Side-chain swaps in a minibinder against leucyl/phenylalanyl-tRNA--protein transferase

The target was bacterial leucyl/phenylalanyl-tRNA--protein transferase.

Target sequence: MGRLPPSLLLDAYSQGLFPMADEESSEIYWFSPDPRAIIPLDGLKISRSLRAVLSGNKFETTFDRAFEAVIEACSDRTSTWISDEISAAYIKLHKLGYAHSVECWHDGNLAGGLYGVSIGGAFFGESMFHRVSNASKVALVALVEYLNDHDFQMLDIQFLTPHLETLGAIEIPRPRYLKMLKSAVYNESKW

Starting binder sequence: ILEQFEDLDLVHSSVRFDEERDYWEYVYLFYDKDTGEGYIVIIHVSRDGNVLSERAQHFPAQF

A model of the two together, with the target as the first chain:
């Protein structure tokens, strides 16, 4: 059933809420964590080894070329929060221009990627995957460069992980996050 | 059930009354900062205060 119409999802993200599915009941639960994790768009940390990978010819990055393949790959992990209903809702958002993917290719094969939602100057990173070492990091770097080139104000990643912390992610209090979000959502930035 | 997660960070909690099912629904999100994994904990309580069900669902690092 259409429990996740585009207008509901966009309104929820604008208020700092995101959905997760319960595998057992198929119910959708809405969360607004405190603290909330972001990657400062001027604070991405690129290690010497990652810089070397980016300088090489191993990977090509693209945007919005294979959204369905990216979200399917993200859901193929043993994750229980990306249900078929959630995936369908994001595919619908993609067709409407509110959800986007970054693809990382190696020798013509999808090596990694990420997807998320954009509203004004805010990008909400939903999930990422890799099949080849560094491919998700390469996609993330491409995303941050794209967001900076298009005058975005924030990149939301929901939760801090050790992996993302090494890349410059930080936690901020939820009230501060919501203040930043309000400003970013009303920005004229476009994907 | 909540005591199983006392060493994790509680980052979200909410409660609502489900009129269709006639119970309180408590939803918690516990997060392990060291791994990026966590648990969604759902508890249903009757109007009389009796625990009807409780469960936890693991989730891996998302991003």
């Amino acid at each position: 059933m259409g429990r996740l119409p585009p207008s509901l999802l966009l309104d929820a993200y604008s208020q700092g809420l995101f959905p997760m599915a319960d595998e057992e009941s198929s119910e959708i639960y809405w969360f607004s964590p405190d603290p909330r994790a972001i990657i400062p768009l001027d604070g991405l940390k690129i290690s010497r080894s990652l810089r070397a990978v980016l300088s090489g010819n191993k990977f090509e990055t693209t945007f919005d070329r294979a959204f369905e393949a990216v979200i399917e790959a993200c859901s193929d992990r043993t994750s229980t929060w990306i249900s078929d209903e959630i995936s369908a809702a994001y595919i619908k958002l993609h067709k409407l221009g509110y959800a986007h993917s970054v693809e990382c290719w190696h020798d013509g094969n999808l090596a990694g990627g990420l997807y998320g939602v954009s509203i004004g100057g805010a990008f909400f990173g939903e999930s990422m995957f890799h099949r080849v070492s560094n491919a998700s990091k390469v996609a993330l770097v491409a995303l941050v460069e794209y967001l900076n080139d298009h005058d975005f104000q924030m990149l939301d990643i929901q939760f801090l992980t050790p992996h993302l912390e090494t890349l410059g992610a930080i936690e901020i209090p939820r009230p501060r996050y919501l203040k930043m979000l309000k400003s970013a959502v009303y920005n004229e930035s476009k994907w | 059930i909540l005591e199983q997660f006392e060493d994790l960070d509680l980052v979200h909690s909410s409660v609502r009354f489900d009129e269709e099912r006639d119970y309180w629904e408590y939803v918690y999100l516990f997060y392990d900062k060291d791994t990026g994994e966590g648990y969604i904990v759902i508890i249903h309580v009757s109007r009389d205060g009796n625990v009807l069900s409780e469960r936890a669902q693991h989730f891996p690092a998302q991003f």

All structures and binding changes described here were predicted by a computational model, and none was measured.

Step 1. For the glutamine 57 to methionine variant, the predicted affinity declined relative to the starting design, which remained the reference. In the binder's fourth strand, Gln57 had hydrogen-bonded to the target backbone at Ala21, Glu23 and Thr80, and to the Thr80 side chain. Met57 only rested against the target's Ala21 and Asp22. Methionine is similar in length but lacks the amide, so the missing hydrogen bonds were the likely cost.

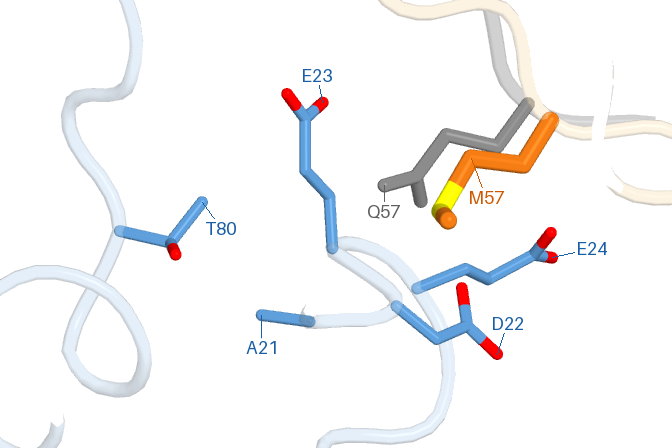
Glutamine 57 to methionine beside target Ala21, Asp22, Glu23 and Thr80, with the old side chain gray, the new one orange and target residues blue. The close-ups each come from a single predicted structure, whose polar contacts are dashed; the description keeps to bonds found in a majority of the models.

Step 2. When arginine 55 to histidine was introduced into the reference, modelled binding held steady, and the swap was not kept. Arg55, also in the fourth strand, had formed salt bridges with the target's Asp22 and Glu24 and a hydrogen bond with Ser25. His55 hydrogen-bonded to both acids, although the Ser25 bond was lost and binder Gln57 no longer lay against target Thr80. A polar donor apparently served this acidic patch about as well as a full charge.

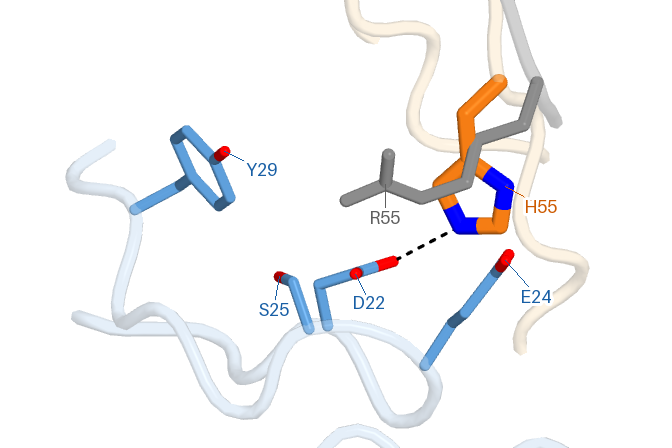
Arginine 55 to histidine, with target Asp22, Glu24 and Ser25.

Step 3. The model suggested that phenylalanine 63 to glutamate severely hindered recognition of the target, and the swap was dropped. Phe63, the binder's last residue, had occupied a pocket formed by the target's Leu114, Gly125, Glu126, Ser127, Met128, Leu140, Ile157 and Leu164. The variant could not be placed reliably on the target. Exchanging a large ring for a carboxylate in a largely hydrophobic pocket probably removed a main anchor.

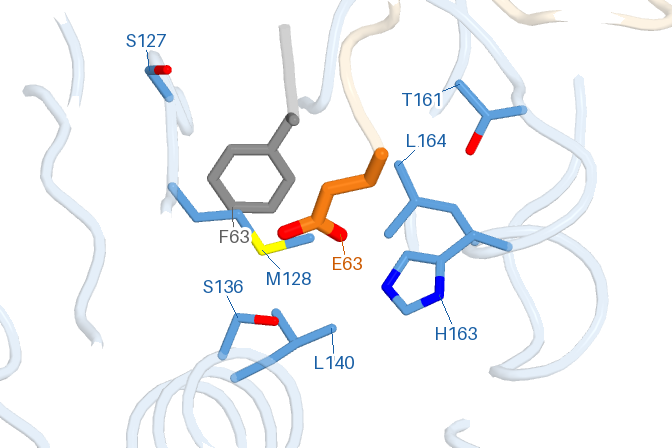
Phenylalanine 63 to glutamate, with the variant laid onto the earlier pose, near target Ser127, Met128, Leu140 and Leu164.

Step 4. Scoring of tyrosine 31 to methionine placed its predicted binding level with the reference, which was retained. In the binder's second strand, Tyr31 had lain against the target's loop residues Phe159 and Leu160 and hydrogen-bonded to the Leu160 backbone. Met31 kept only the Phe159 contact. This suggested that nonpolar contact with that ring mattered more than the hydrogen bond.

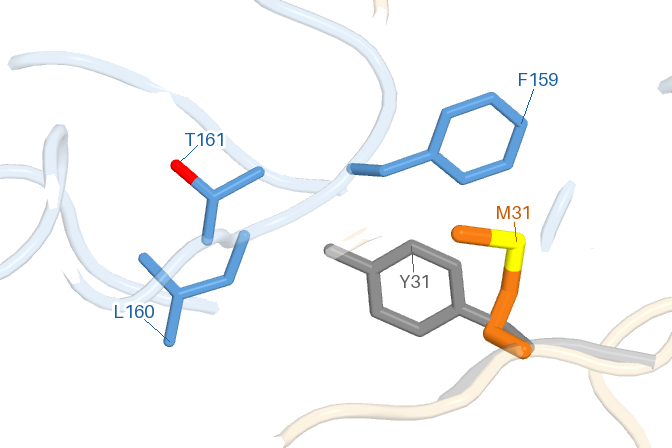
Tyrosine 31 to methionine, with target Phe159, Leu160 and Thr161.

Step 5. For the variant combining arginine 55 to histidine with glutamine 62 to arginine, the computed affinity was essentially unchanged, and neither swap was adopted. His55 behaved as in step 2. In the binder's C-terminal tail, Gln62 had touched target Trp81 and made backbone hydrogen bonds to Arg77, Ser127 and Met128. Arg62 lost the Met128 bond but reached further, meeting the target's Phe18, Met20 and Phe159, hydrogen-bonding to Gln158 and forming a salt bridge with Glu126. These additional contacts brought no net predicted gain.

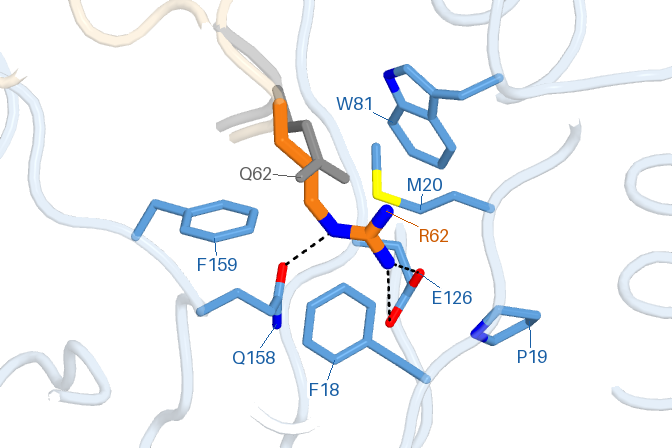
Glutamine 62 to arginine, with target Phe18, Met20, Trp81, Glu126, Gln158 and Phe159.

Step 6. When leucine 10 to arginine and leucine 29 to valine were introduced together, predicted binding weakened, and the reference stood. Position 10, in the binder's first strand, only grazed target Asp34 with either side chain. Leu29, in the second strand, had spanned the target's Phe31 and Phe159, whereas the shorter Val29 reached only Phe31. Binder Gln57 and His58 also lost contacts with target Thr80. Poorer filling between the two rings was a plausible cause, but neither swap was tested alone.

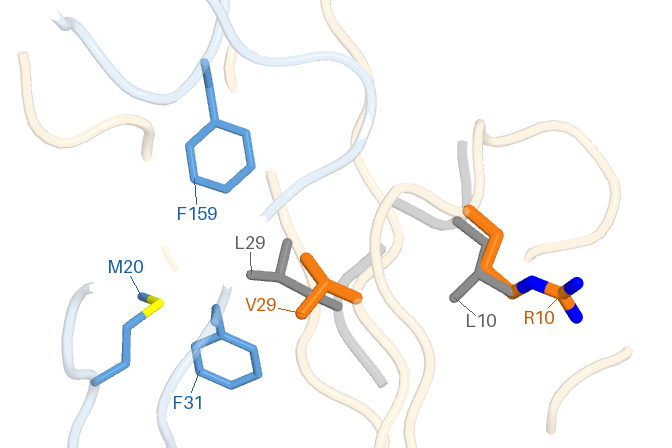
Leucine 29 to valine, from the variant also carrying leucine 10 to arginine, with target Met20, Phe31 and Phe159.

Step 7. The model suggested that phenylalanine 59 to methionine with glutamine 62 to tryptophan greatly impaired recognition, and both were discarded. Phe59, in the binder's fourth strand, had rested on the target's Met20 and Phe159, but Met59 found no stable partner. Trp62 kept the backbone bond to target Met128 and touched Thr161, while giving up Arg77, Ser127 and Trp81. The binder shifted, and its Val11 and His12 traded contacts with the target's Phe31, Pro33 and Asp34 for Pro162 and Glu171. The lost ring at 59, the added bulk at 62, or both could have unseated it.

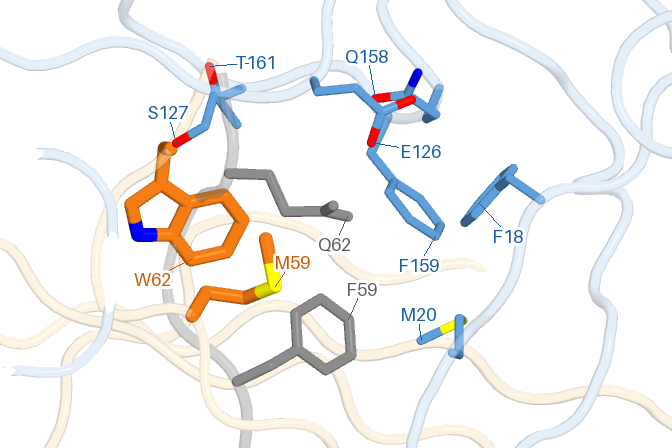
Glutamine 62 to tryptophan and phenylalanine 59 to methionine, with target Met20, Ser127, Phe159 and Thr161.

Step 8. Scoring of arginine 55 to leucine with phenylalanine 63 to valine put predicted binding below the reference, so the pair was not kept. The binder adopted a different pose. Leu55 lay against the target's Met20, Ala21, Asp22 and Tyr29, without the former salt bridges. Val63 gave up the phenylalanine's pocket contacts, instead touching target His163 and making a backbone hydrogen bond to Ser136. Valine was probably too small for the pocket, although its effect could not be separated from the loss of charge at 55.

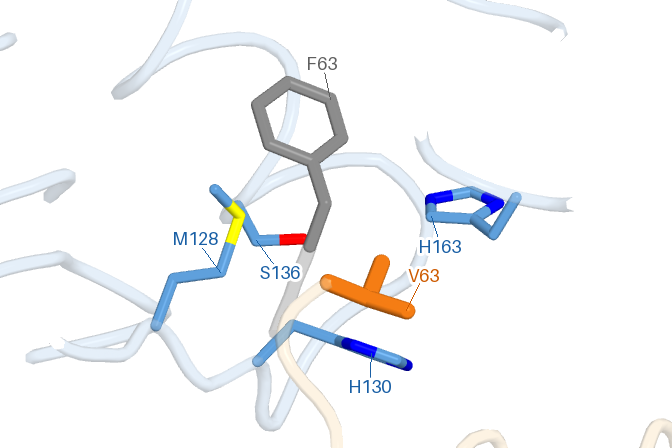
Phenylalanine 63 to valine, with the old binder laid onto the new pose, near target Met128, His130, Ser136 and His163.

Step 9. For the variant with leucine 8 to methionine and glutamine 62 to arginine, the predicted affinity improved, and it became the reference. Position 8, in a binder loop, had no persistent target contact before or after. Arg62 again formed a salt bridge with target Glu126, hydrogen-bonded to Gln158 and lay among Phe18, Met20, Trp81 and Phe159, a setting suited to a long side chain with a charged tip. Its backbone bonds to Arg77 and Met128 were lost, as was the packing of binder Tyr31 on target Leu160 and of binder Gln57 on target Thr80. Arg62 was the more visible change, but it had brought no gain alongside His55 in step 5, so the improvement could be assigned only to the pair.

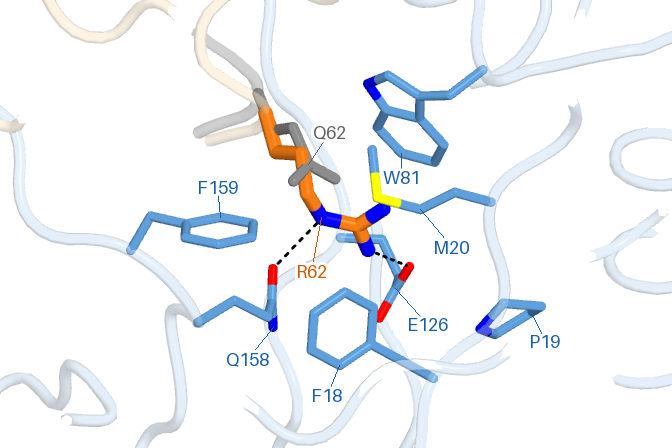
Glutamine 62 to arginine, shown with target Phe18, Met20, Trp81, Glu126, Gln158 and Phe159.

Step 10. When glycine 36 to serine was introduced into the new reference, computed binding stayed about the same, and glycine was retained. Gly36, in the binder's third strand, had only brushed target Thr161, and Ser36 made fuller contact with it. The site had room for a small side chain but seemed to offer little in return.

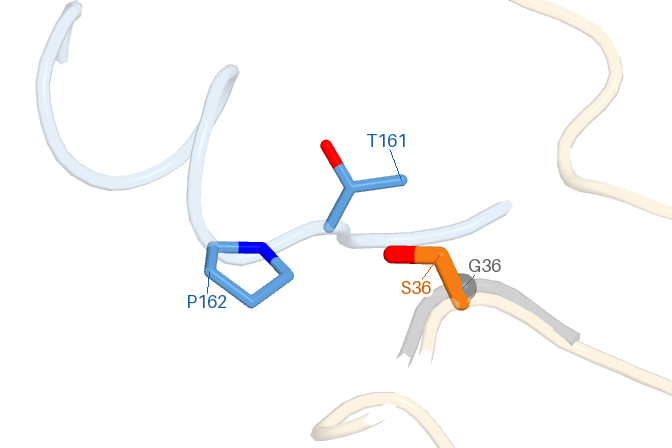
Glycine 36 to serine, with target Thr161 and Pro162.

Step 11. The model suggested that tyrosine 31 to proline with arginine 55 to isoleucine sharply reduced recognition, and the reference was unchanged. Pro31 still touched target Phe159 but lost the hydrogen bond to Leu160, and binder Lys33 also left Leu160. Ile55 gave up the salt bridges to target Asp22 and Glu24 and made no lasting contact. Binder Pro60 moved against target Thr80 and Trp81. Proline lacks the backbone NH used in strand pairing, and isoleucine offers acids no polar partner, so either swap could have contributed.

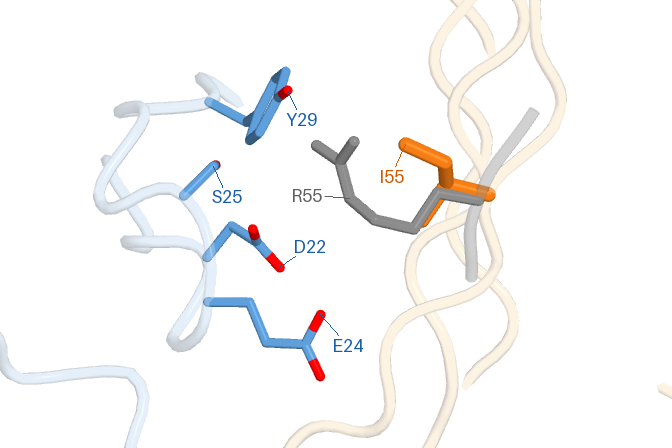
Arginine 55 to isoleucine, with target Asp22, Glu24, Ser25 and Tyr29.

Step 12. Scoring of proline 60 to glutamate placed its predicted binding above the reference, and the swap was carried forward. Pro60, in the binder's fourth strand, had only skimmed the target from Thr78 to Trp81. Glu60 formed a salt bridge with target Arg77. The binder's tail also adjusted: Ala61 met target Phe159, Arg62 regained the backbone bond to Met128 while leaving Met20 and Phe159, and Phe63 lost touch with Leu164. The new charge pair was the simplest explanation, though removing proline may also have freed the backbone.

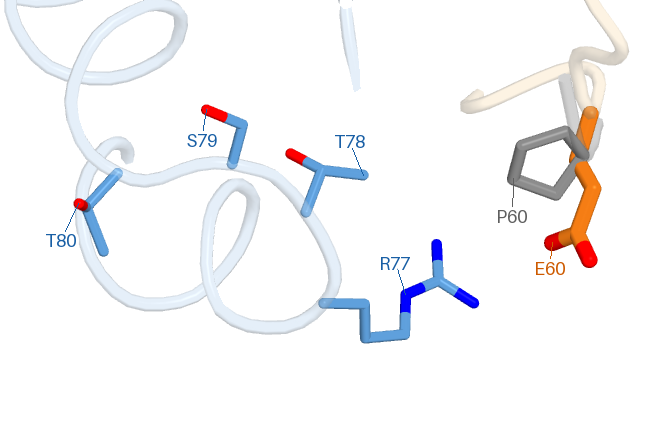
Proline 60 to glutamate, with target Arg77, Thr78, Ser79 and Thr80.

Step 13. For the tyrosine 31 to lysine variant, the predicted affinity fell steeply, and tyrosine was kept. Lys31 preserved the hydrogen bond to the target's Leu160 backbone and formed a salt bridge with Glu171, but no longer lay against Phe159. Binder Lys33 lost its own bridge to Glu171 and its contact with Leu160, so one charge pair merely replaced another. In the binder's tail, Arg62 replaced Ala61 against target Phe159, and Phe63 regained Leu164. Together with the tolerated methionine of step 4, this pointed to a need for nonpolar packing at position 31.

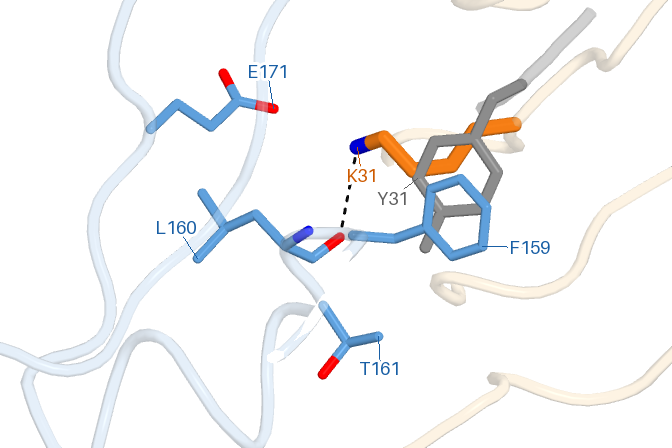
Tyrosine 31 to lysine, with target Phe159, Leu160 and Glu171.

Step 14. When glutamate 25 to glutamine and leucine 29 to glutamate were introduced together, predicted binding deteriorated markedly, and both were dropped. No dependable pose emerged. In the reference, Glu25 of the binder's second strand made only slight contact with target Tyr29, while binder Leu29 sat against target Phe31 and Phe159. Burying a carboxylate against those rings seemed the likelier problem, although the swaps were not separated.

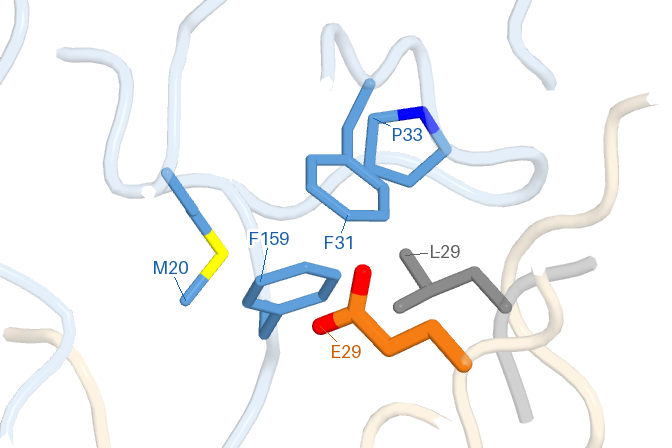
Leucine 29 to glutamate, with target Met20, Phe31, Pro33 and Phe159.

Step 15. The model suggested that glutamate 25 to arginine with leucine 29 to isoleucine hindered recognition, and neither was retained. Arg25 formed a salt bridge with target Glu27 and lay against target Tyr29, which binder Val27 no longer touched. Ile29 kept leucine's contacts with target Phe31 and Phe159. Apart from the loss at Val27, the contacts offered little explanation for the decline.

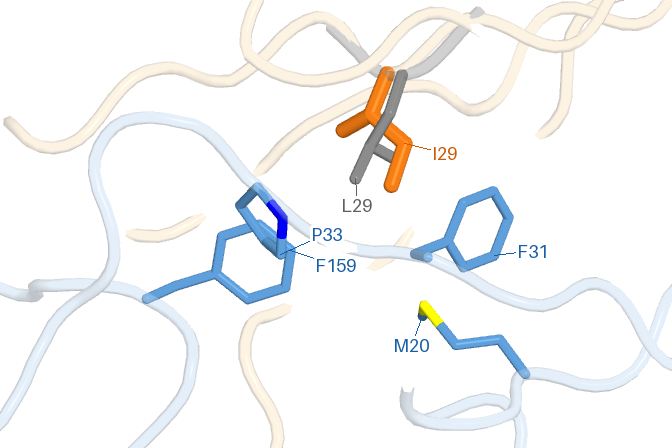
Leucine 29 to isoleucine, with target Met20, Phe31, Pro33 and Phe159.

The best design came from step 12 and carried leucine 8 to methionine, proline 60 to glutamate and glutamine 62 to arginine. Its predicted binding was far better than that of the starting design, and its interface was modelled with confidence.

Final binder sequence: ILEQFEDMDLVHSSVRFDEERDYWEYVYLFYDKDTGEGYIVIIHVSRDGNVLSERAQHFEARF

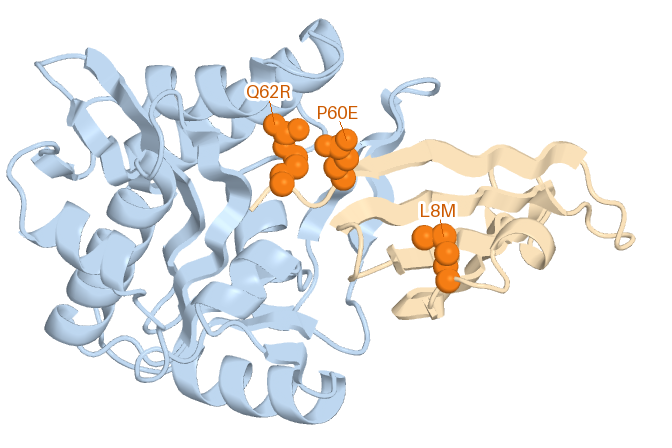
The whole final complex, with the target pale blue, the binder pale orange and the side chains that differ from the start as orange spheres.

Overall, the predictions favored a large hydrophobic residue at binder position 63, in the pocket lined by the target's Leu114, Met128, Leu140 and Ile157. They also favored a nonpolar face against the target's Met20, Tyr29, Phe31 and Phe159, supplied by binder Val27, Leu29, Ile40, Ile42 and Phe59, with tyrosine or methionine at 31. Binder Val11, His12, Arg21 and Lys33 added contacts in the final model but were never varied.

At the polar positions, the predictions favored glutamate at binder position 60 opposite target Arg77, arginine or histidine at 55 beside target Asp22, and glutamine over methionine at 57. Arginine at 62 helped only in a pair with Met8, and in the final model it hydrogen-bonded to target Cys74, Ser127 and Met128 rather than bridging to Glu126, while lying near the like charge of Arg77. The clearest things to avoid were glutamate at 63 and lysine at 31, both charges on nonpolar surfaces. Replacing Leu29 or Phe59, valine at 63, tryptophan at 62, proline at 31 and aliphatic residues at 55 were also disfavored, though only in paired swaps.